# Designing a minibinder against the RNase III domain of Mesoplasma florum

The site on the RNase III domain of ribonuclease 3 from Mesoplasma florum posed a problem of mixed chemistry. Its mostly helical surface combined aliphatic and aromatic side chains with acids, lysines and exposed backbone. A binder had to cover nonpolar surface without depriving polar groups of partners. All structures here were generated by a model, and effects on binding were predicted from them, not measured.

Target sequence: MHEFFENFGIKINDSKIFSTALTHNSYANETKTKETYQRLEFLGDAVLQMYVSKFLYLNFTNAPEGKLTKTRSDIVRQETLSEIAKMIDLGKIIRLGQGEIKSKGYEKPSILSDVYEAVTAAIYLDQT

Starting binder, 64 residues: DYKEEAEEVAKEILSIKDREEALELFDEAFKKFKKYAEENDDDEEFNYFIKYLILLYIFKFFLN

Computed backbone of the complex, before any changes:
């Protein structure tokens, strides 16, 4: 976990929130833990929407609002998020239950996308 | 293949630990692919890559 983020130049201050962001329901069910990534994923969607909006606003100054809105929706979606998650090898550090590992949950677009959003929220909270 | 080139550039940016050095490479890549995207507005492959550069930027620079 720390090594994964450190390799990208990201310092972790609160390791607990990152552990939560990396915990799938299948792992929590098998270990009887409460904390999973769903609430962080909820926040992470909002964080991504805001920062993608800011980036588009600052860098595409001649684009009308409708174009900015459409481009943002194309960026903040499962297909796009899961592909960036694969690029950074995020699946390698996700905590999955044994059944989910057997079905290769670490490669599933839905899981990768959800965890990417949850990690985004973790980074956001750890920086503030 | 633009997708393959885009992935190589993205991985190179991600591997650079020095923030300012990584930002310089990002800025060069973003200018290049932004220009291609603007000149080929209906080219889904170029527009596809620019989206990943934006997410990479947020992941590595804006939230860190």
């Amino acid at each position: 976990m720390h090594e994964f983020f450190e390799n990208f130049g990201i310092k972790i201050n609160d390791s607990k929130i990152f552990s939560t962001a990396l915990t799938h329901n299948s792992y929590a069910n098998e270990t009887k833990t409460k904390e999973t990534y769903q609430r962080l994923e909820f926040l992470g969607d909002a964080v991504l929407q805001m920062y993608v909006s800011k980036f588009l606003y600052l860098n595409f100054t001649n684009a009308p609002e409708g174009k900015l809105t459409k481009t943002r929706s194309d960026i903040v979606r499962q297909e796009t998020l899961s592909e960036i998650a694969k690029m950074i090898d995020l699946g390698k550090i996700i905590r999955l239950g044994q059944g989910e590992i057997k079905s290769k949950g670490y490669e599933k677009p839905s899981i990768l996308s959800d965890v990417y959003e949850a990690v985004t929220a973790a980074i956001y909270l750890d920086q503030t | 293949d633009y997708k393959e080139e885009a992935e190589e550039v993205a991985k190179e940016i991600l591997s650079i630990k020095d923030r300012e050095e990584a930002l310089e490479l990002f800025d060069e890549a973003f200018k290049k692919f932004k220009k291609y995207a603007e000149e080929n507005d209906d080219d889904e492959e170029f527009n596809y890559f620019i989206k990943y550069l934006i997410l990479l930027y947020i992941f590595k620079f804006f939230l860190n």

The binder's third helix made most of the contacts, supported by the other two. Each step was compared with the baseline, the best design up to that point.

## 1. Y48M/K51Y/Y52L

Computed binding went up with Y48M/K51Y/Y52L, and this helix 3 variant became the baseline. Binder Tyr48 had only grazed target Glu83, whereas methionine lay against target Glu79 and Thr80. The binder's new Tyr51 kept the lysine's contacts with target Asp74 and Ile75 and added a hydrogen bond to the aspartate. Binder Leu52 gave up a hydrogen bond to target Glu83 but reached target Ile84 and Met87. Broader nonpolar coverage may have helped, though no substitution was isolated.

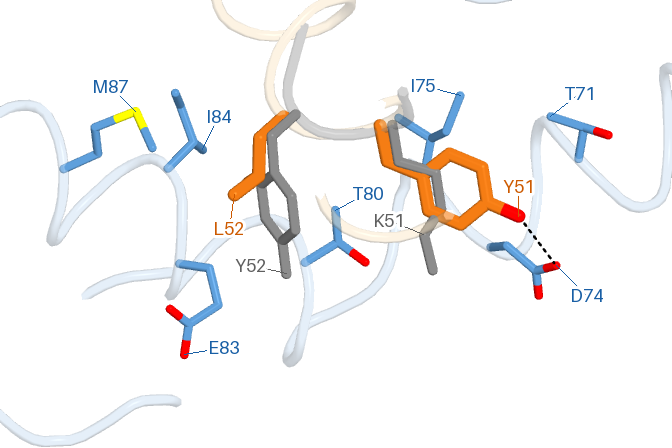
Y52L and K51Y near target Asp74, Ile75, Glu83, Ile84 and Met87, with old side chains gray, new ones orange and target residues blue. Dashes in these pictures mark polar contacts in a single prediction; the text counts only contacts that most of the models share.

## 2. L14F/F26M

L14F/F26M gave a far poorer predicted binder and was dropped. On helix 1, Leu14 had touched target Phe8, Met87 and Ile88; phenylalanine missed the methionine. On helix 2, Met26 did not maintain the contact that Phe26 had made with target Phe55. Losing that aromatic pairing was one plausible cost.

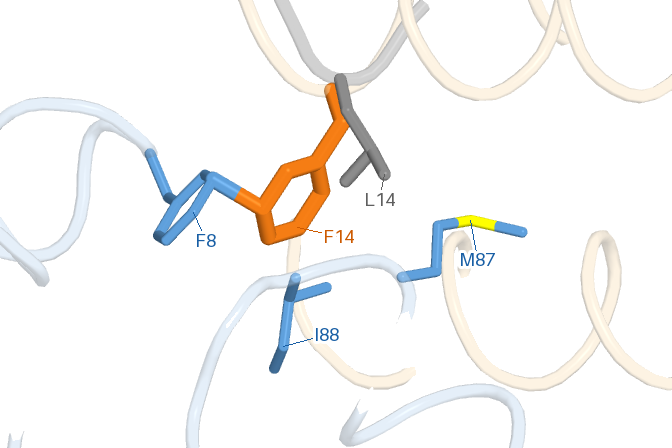
L14F beside target Phe8, Met87 and Ile88.

## 3. F30N/L52R/K60H

F30N/L52R/K60H was predicted to be severely damaging, so the baseline stood. Binder Phe30 had covered target Phe55, Asn59 and Phe60, binder Leu52 had met target Glu83, Ile84 and Met87, and binder Lys60 had hydrogen-bonded to the backbone of target Phe8. The variant could not be placed reliably, leaving only the inference that polar replacements suited the two hydrophobic positions poorly.

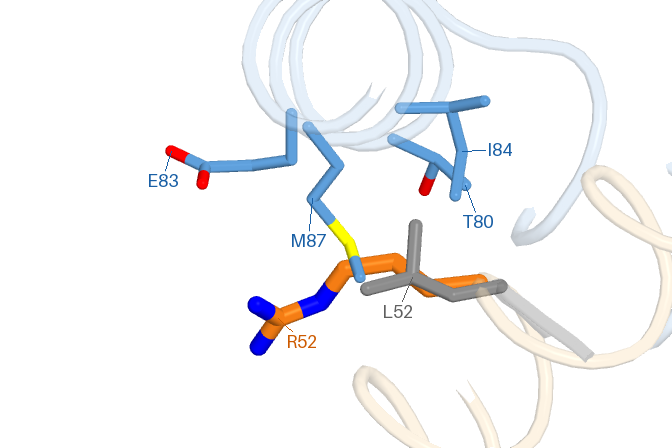
L52R with target Glu83, Ile84 and Met87.

## 4. L56A

With L56A on helix 3, computed binding went down, and leucine was retained. Both side chains only brushed target Ile84, so direct contacts did not explain the result. The effect may have been indirect: among other shifts, binder Leu55 lost target Thr80, and binder Phe59 exchanged target Ile123 for Tyr116.

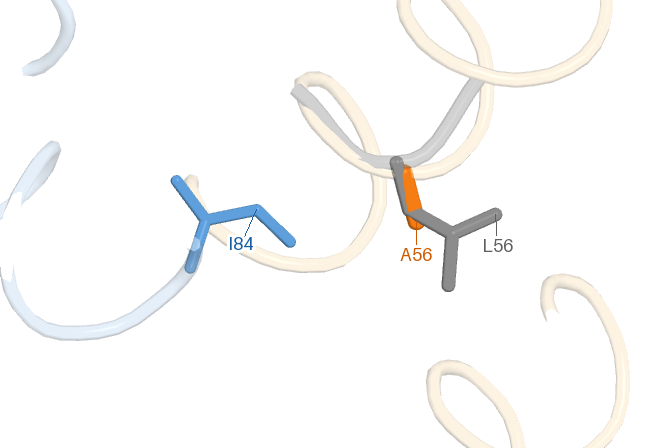
L56A next to target Ile84.

## 5. I58V

I58V was predicted to be tolerated, with no clear change, and was not adopted. Valine preserved this helix 3 position's contacts with target Tyr51 and Val52, suggesting that a slightly smaller branched side chain sufficed.

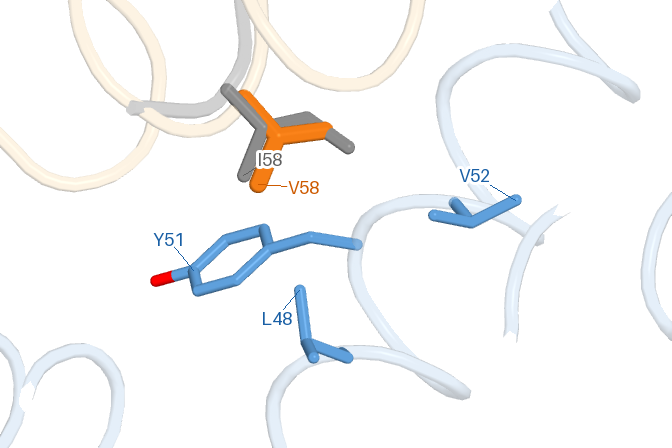
I58V among target Leu48, Tyr51 and Val52.

## 6. Y51K/L52Y/L55I

Computed binding fell sharply with Y51K/L52Y/L55I, which was discarded. Restoring binder Lys51 removed the hydrogen bond to target Asp74 and put a positive charge near target Arg77. Binder Tyr52 lost target Met87, while binder Ile55 traded target Thr80 for Tyr116. The unchanged binder Met48 also left target Glu79 and Thr80. Both repulsion and altered packing could have contributed.

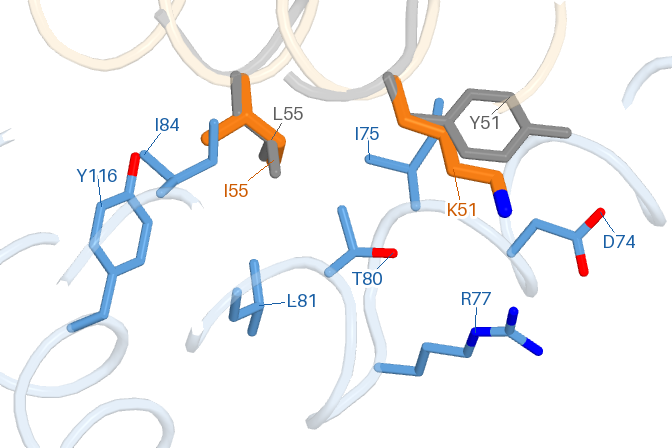
L55I and Y51K with target Asp74, Ile75, Arg77, Leu81 and Tyr116.

## 7. A10V/F26V

A10V/F26V made a much poorer predicted binder and was set aside. Position 10 on helix 1 still touched target Met87, but binder Val26 no longer held target Phe55, and binder Lys60 lost its hydrogen bond. As in step 2, the result hinted that the ring at position 26 mattered, although it was never replaced alone.

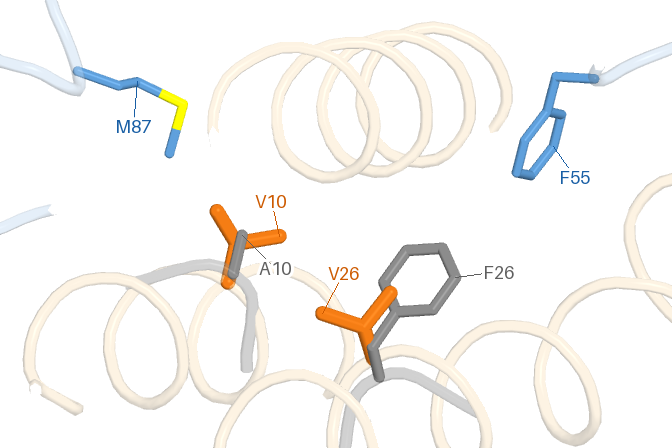
A10V and F26V with target Met87 and Phe55.

## 8. K34L/L55K/L63F

The prediction for K34L/L55K/L63F was strongly damaging, leaving the baseline unchanged. Leu34 on helix 2 could not reproduce the lysine's hydrogen bond to the backbone of target Asn59. Binder Lys55 bonded to the backbone of target Ile75 but brought a charge among target Ile75, Leu81 and Ile84, where shedding water was probably costly. At binder position 63, phenylalanine gained target Gln127 but lost target Tyr51 and Thr120.

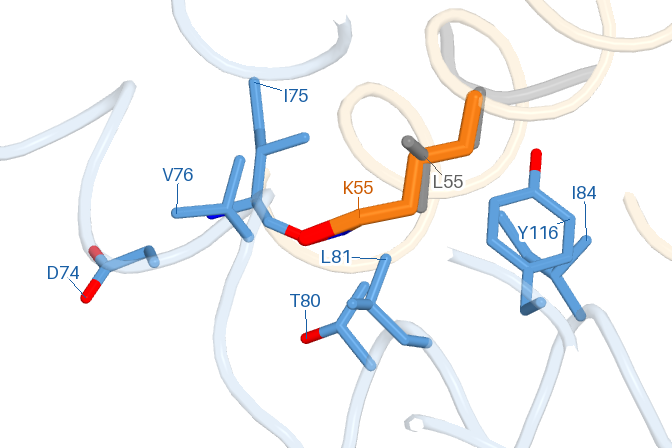
L55K amid target Ile75, Thr80, Leu81 and Ile84.

## 9. F59Y/F62E/L63Y

F59Y/F62E/L63Y, at the end of helix 3, lowered computed binding and was not kept. Binder Tyr59 carried a hydroxyl into the nonpolar surroundings of target Phe8, Ile10, Ile88 and Ile123, and binder Tyr63 lost target Thr120 and Tyr124. Binder Glu62 formed a salt bridge with target Lys54, but any benefit was apparently outweighed.

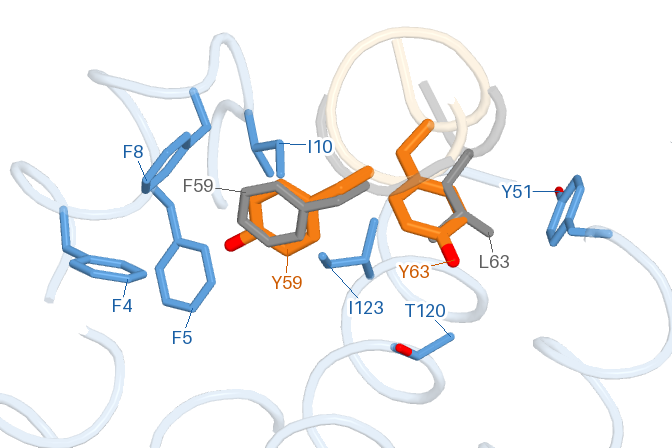
F59Y and L63Y near target Phe8, Ile10, Tyr51 and Ile123.

## 10. I54Y

I54Y alone produced a far poorer predicted binder, so isoleucine stayed. This helix 3 residue had rested against target Phe55 and Ile75; tyrosine kept both and added target Leu56 and Phe60. The contacts did not account for the decline, though the larger, more polar side chain may have fitted awkwardly.

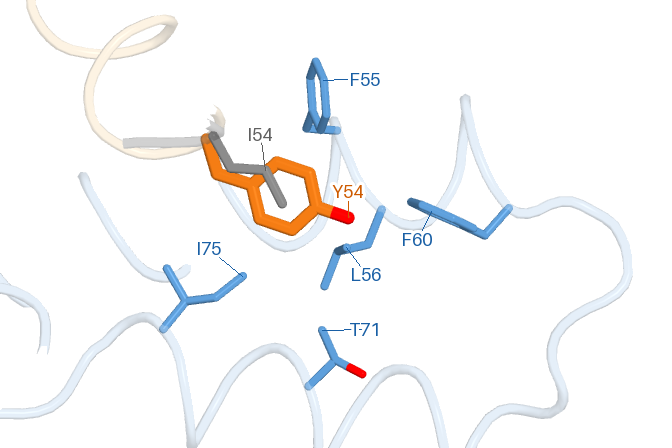
I54Y beside target Phe55, Leu56, Phe60 and Ile75.

## 11. A10V/I54F/L55Y

Under A10V/I54F/L55Y, computed binding went down steeply, and the baseline held. Binder Val10 still met target Met87, but binder Phe54 swapped target Phe55 for Val52, and binder Tyr55 left target Ile75, Thr80 and Leu81. The whole binder shifted, losing its hydrogen bond to target Asp74. The two rings probably did not fit where the aliphatic side chains had sat.

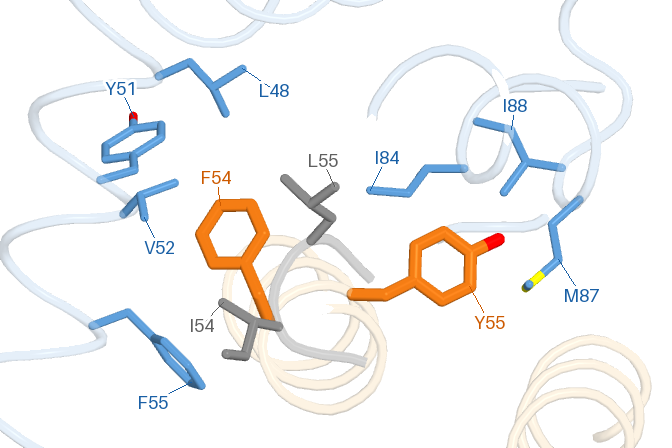
L55Y and I54F with target Val52, Phe55, Ile84 and Met87.

## 12. F30Y/K60Y

F30Y/K60Y was predicted to be very damaging and went no further. Binder Tyr30 lost the phenylalanine's contact with target Phe60, while binder Tyr60 touched target Phe8 without the lysine's hydrogen bond. Helix 1 also lost contacts with target Met87 and Ile88, suggesting that the disturbance had spread.

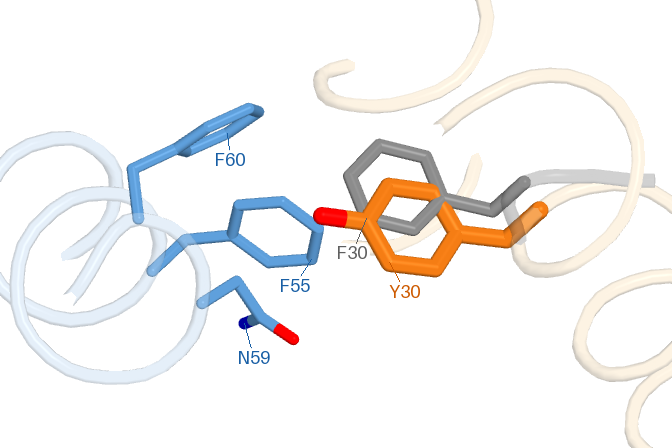
F30Y against target Phe55, Asn59 and Phe60.

## 13. L14I/L55F

A much poorer predicted binder resulted from L14I/L55F, and both leucines were retained. Binder Leu14 had met target Phe8, Met87 and Ile88, and binder Leu55 had nestled among target Ile75, Thr80, Leu81 and Ile84. No dependable binding arrangement emerged, so crowding at position 55 remained a conjecture.

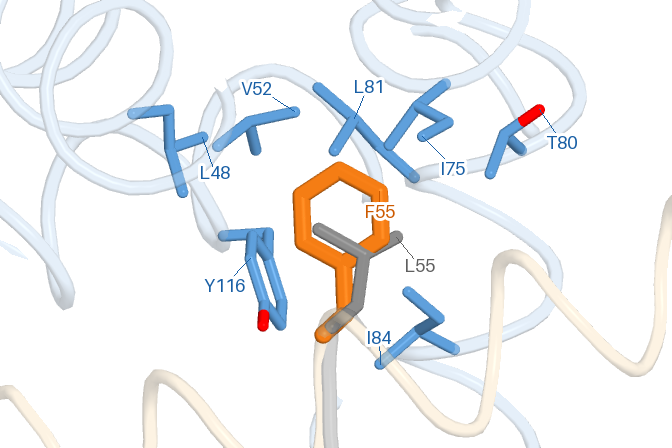
L55F among target Ile75, Thr80, Leu81, Ile84 and Tyr116.

## 14. Y51R/L55W/Y57I

Y51R/L55W/Y57I sent computed binding far down and was rejected. The substitutions removed the tyrosine bonded to target Asp74, enlarged binder position 55, and took away a ring that had touched target Phe55. Any of these might have mattered; the modelled complex was too uncertain to show new contacts.

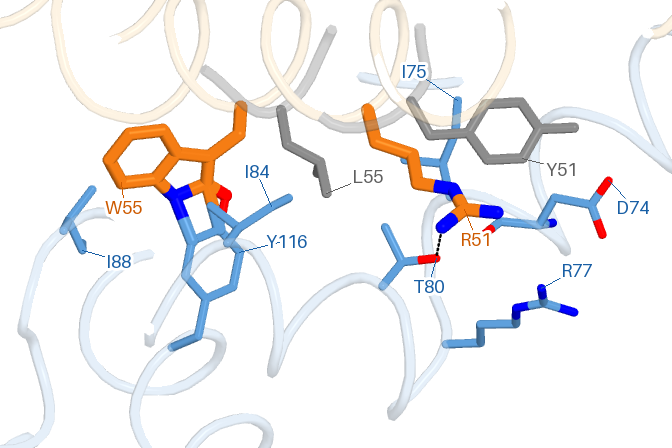
L55W and Y51R near target Asp74, Ile75, Arg77 and Ile84.

## 15. F62A

F62A was predicted to be advantageous and entered the baseline. Binder Phe62 had contacted target Tyr51 and Lys54, whereas alanine touched only the tyrosine. Contacts alone did not explain the gain. Alanine's preference for helices, or relief of crowding, might have contributed.

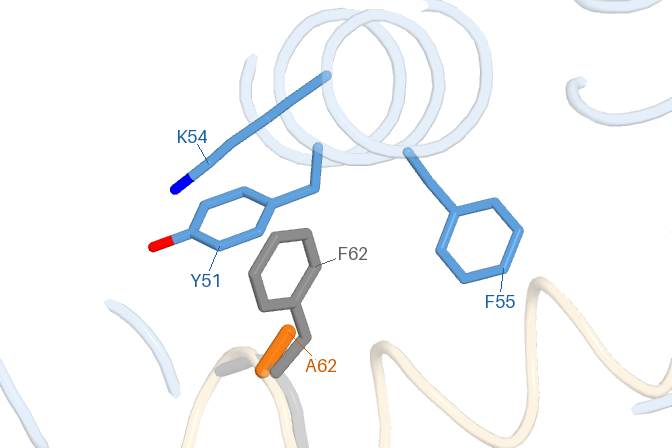
F62A beside target Tyr51, Lys54 and Phe55.

## 16. K11N

Computed binding stayed about level with K11N, which was not carried forward. Lysine and asparagine each made only glancing contact with target Met87, consistent with a peripheral role for this helix 1 position.

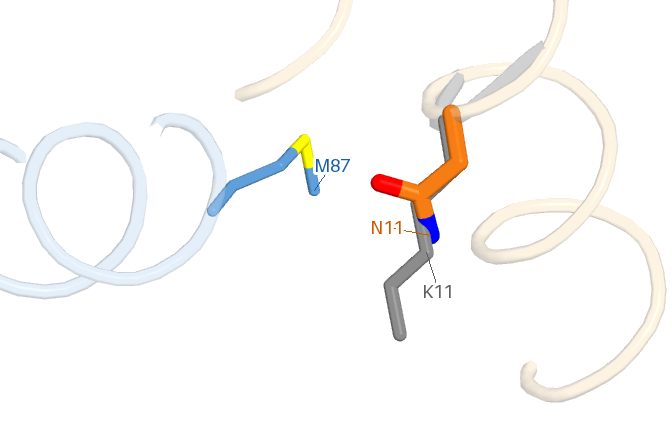
K11N near target Met87.

## 17. A10L/D41P

A10L/D41P yielded a better predicted binder and became the baseline. Binder Leu10 met target Met87, as alanine had, perhaps covering it more fully. In a binder loop, Asp41 had scarcely reached target Lys67, and proline made no lasting contact, though it may have stiffened the loop. The two effects could not be separated.

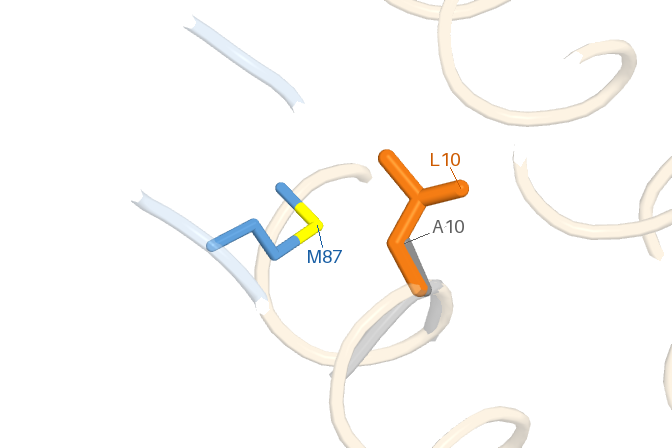
A10L next to target Met87.

## The final design and what the target favored

The best design carried A10L/D41P/Y48M/K51Y/Y52L/F62A. It was a far better predicted binder than the start, with a confidently modelled interface.

Final sequence: DYKEEAEEVLKEILSIKDREEALELFDEAFKKFKKYAEENPDDEEFNMFIYLLILLYIFKFALN

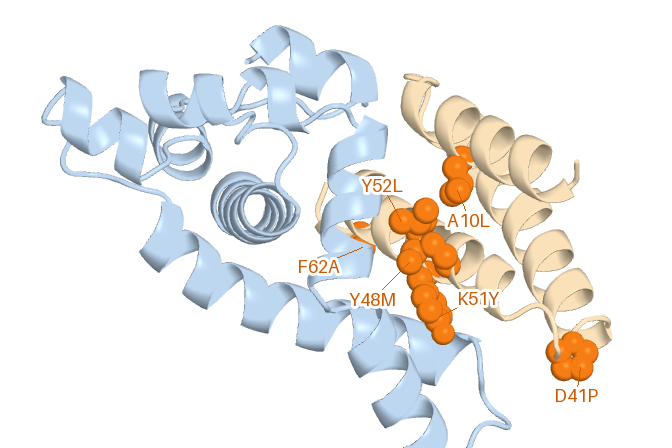
The final complex, with the target pale blue, the binder pale orange and side chains that differ from the start as orange spheres.

The predictions favored a closely fitted hydrophobic face on binder helix 3: isoleucine at 54, leucine at 55, isoleucine or valine at 58, phenylalanine at 59 and leucine at 63. Near the target's acidic residues, they favored binder Met48, Tyr51 and Leu52 as a set. Alanine beat phenylalanine at 62, but leucine beat alanine at 56.

Around that face, the favored designs kept binder Phe26, Phe30 and Tyr57 against target Phe55, and binder Leu14 against target Phe8, Met87 and Ile88. Binder Lys34 and Lys60 supplied hydrogen bonds to the target backbone, and binder Leu10 and Pro41 were favored as a pair.

The predictions argued against tyrosine at binder position 54. They also disfavored charge, rings or beta branching at 55, and replacing the phenylalanines at 26, 30 and 59, although those lessons came only from combined substitutions. A side chain's fit appeared to matter more than how many target residues it touched.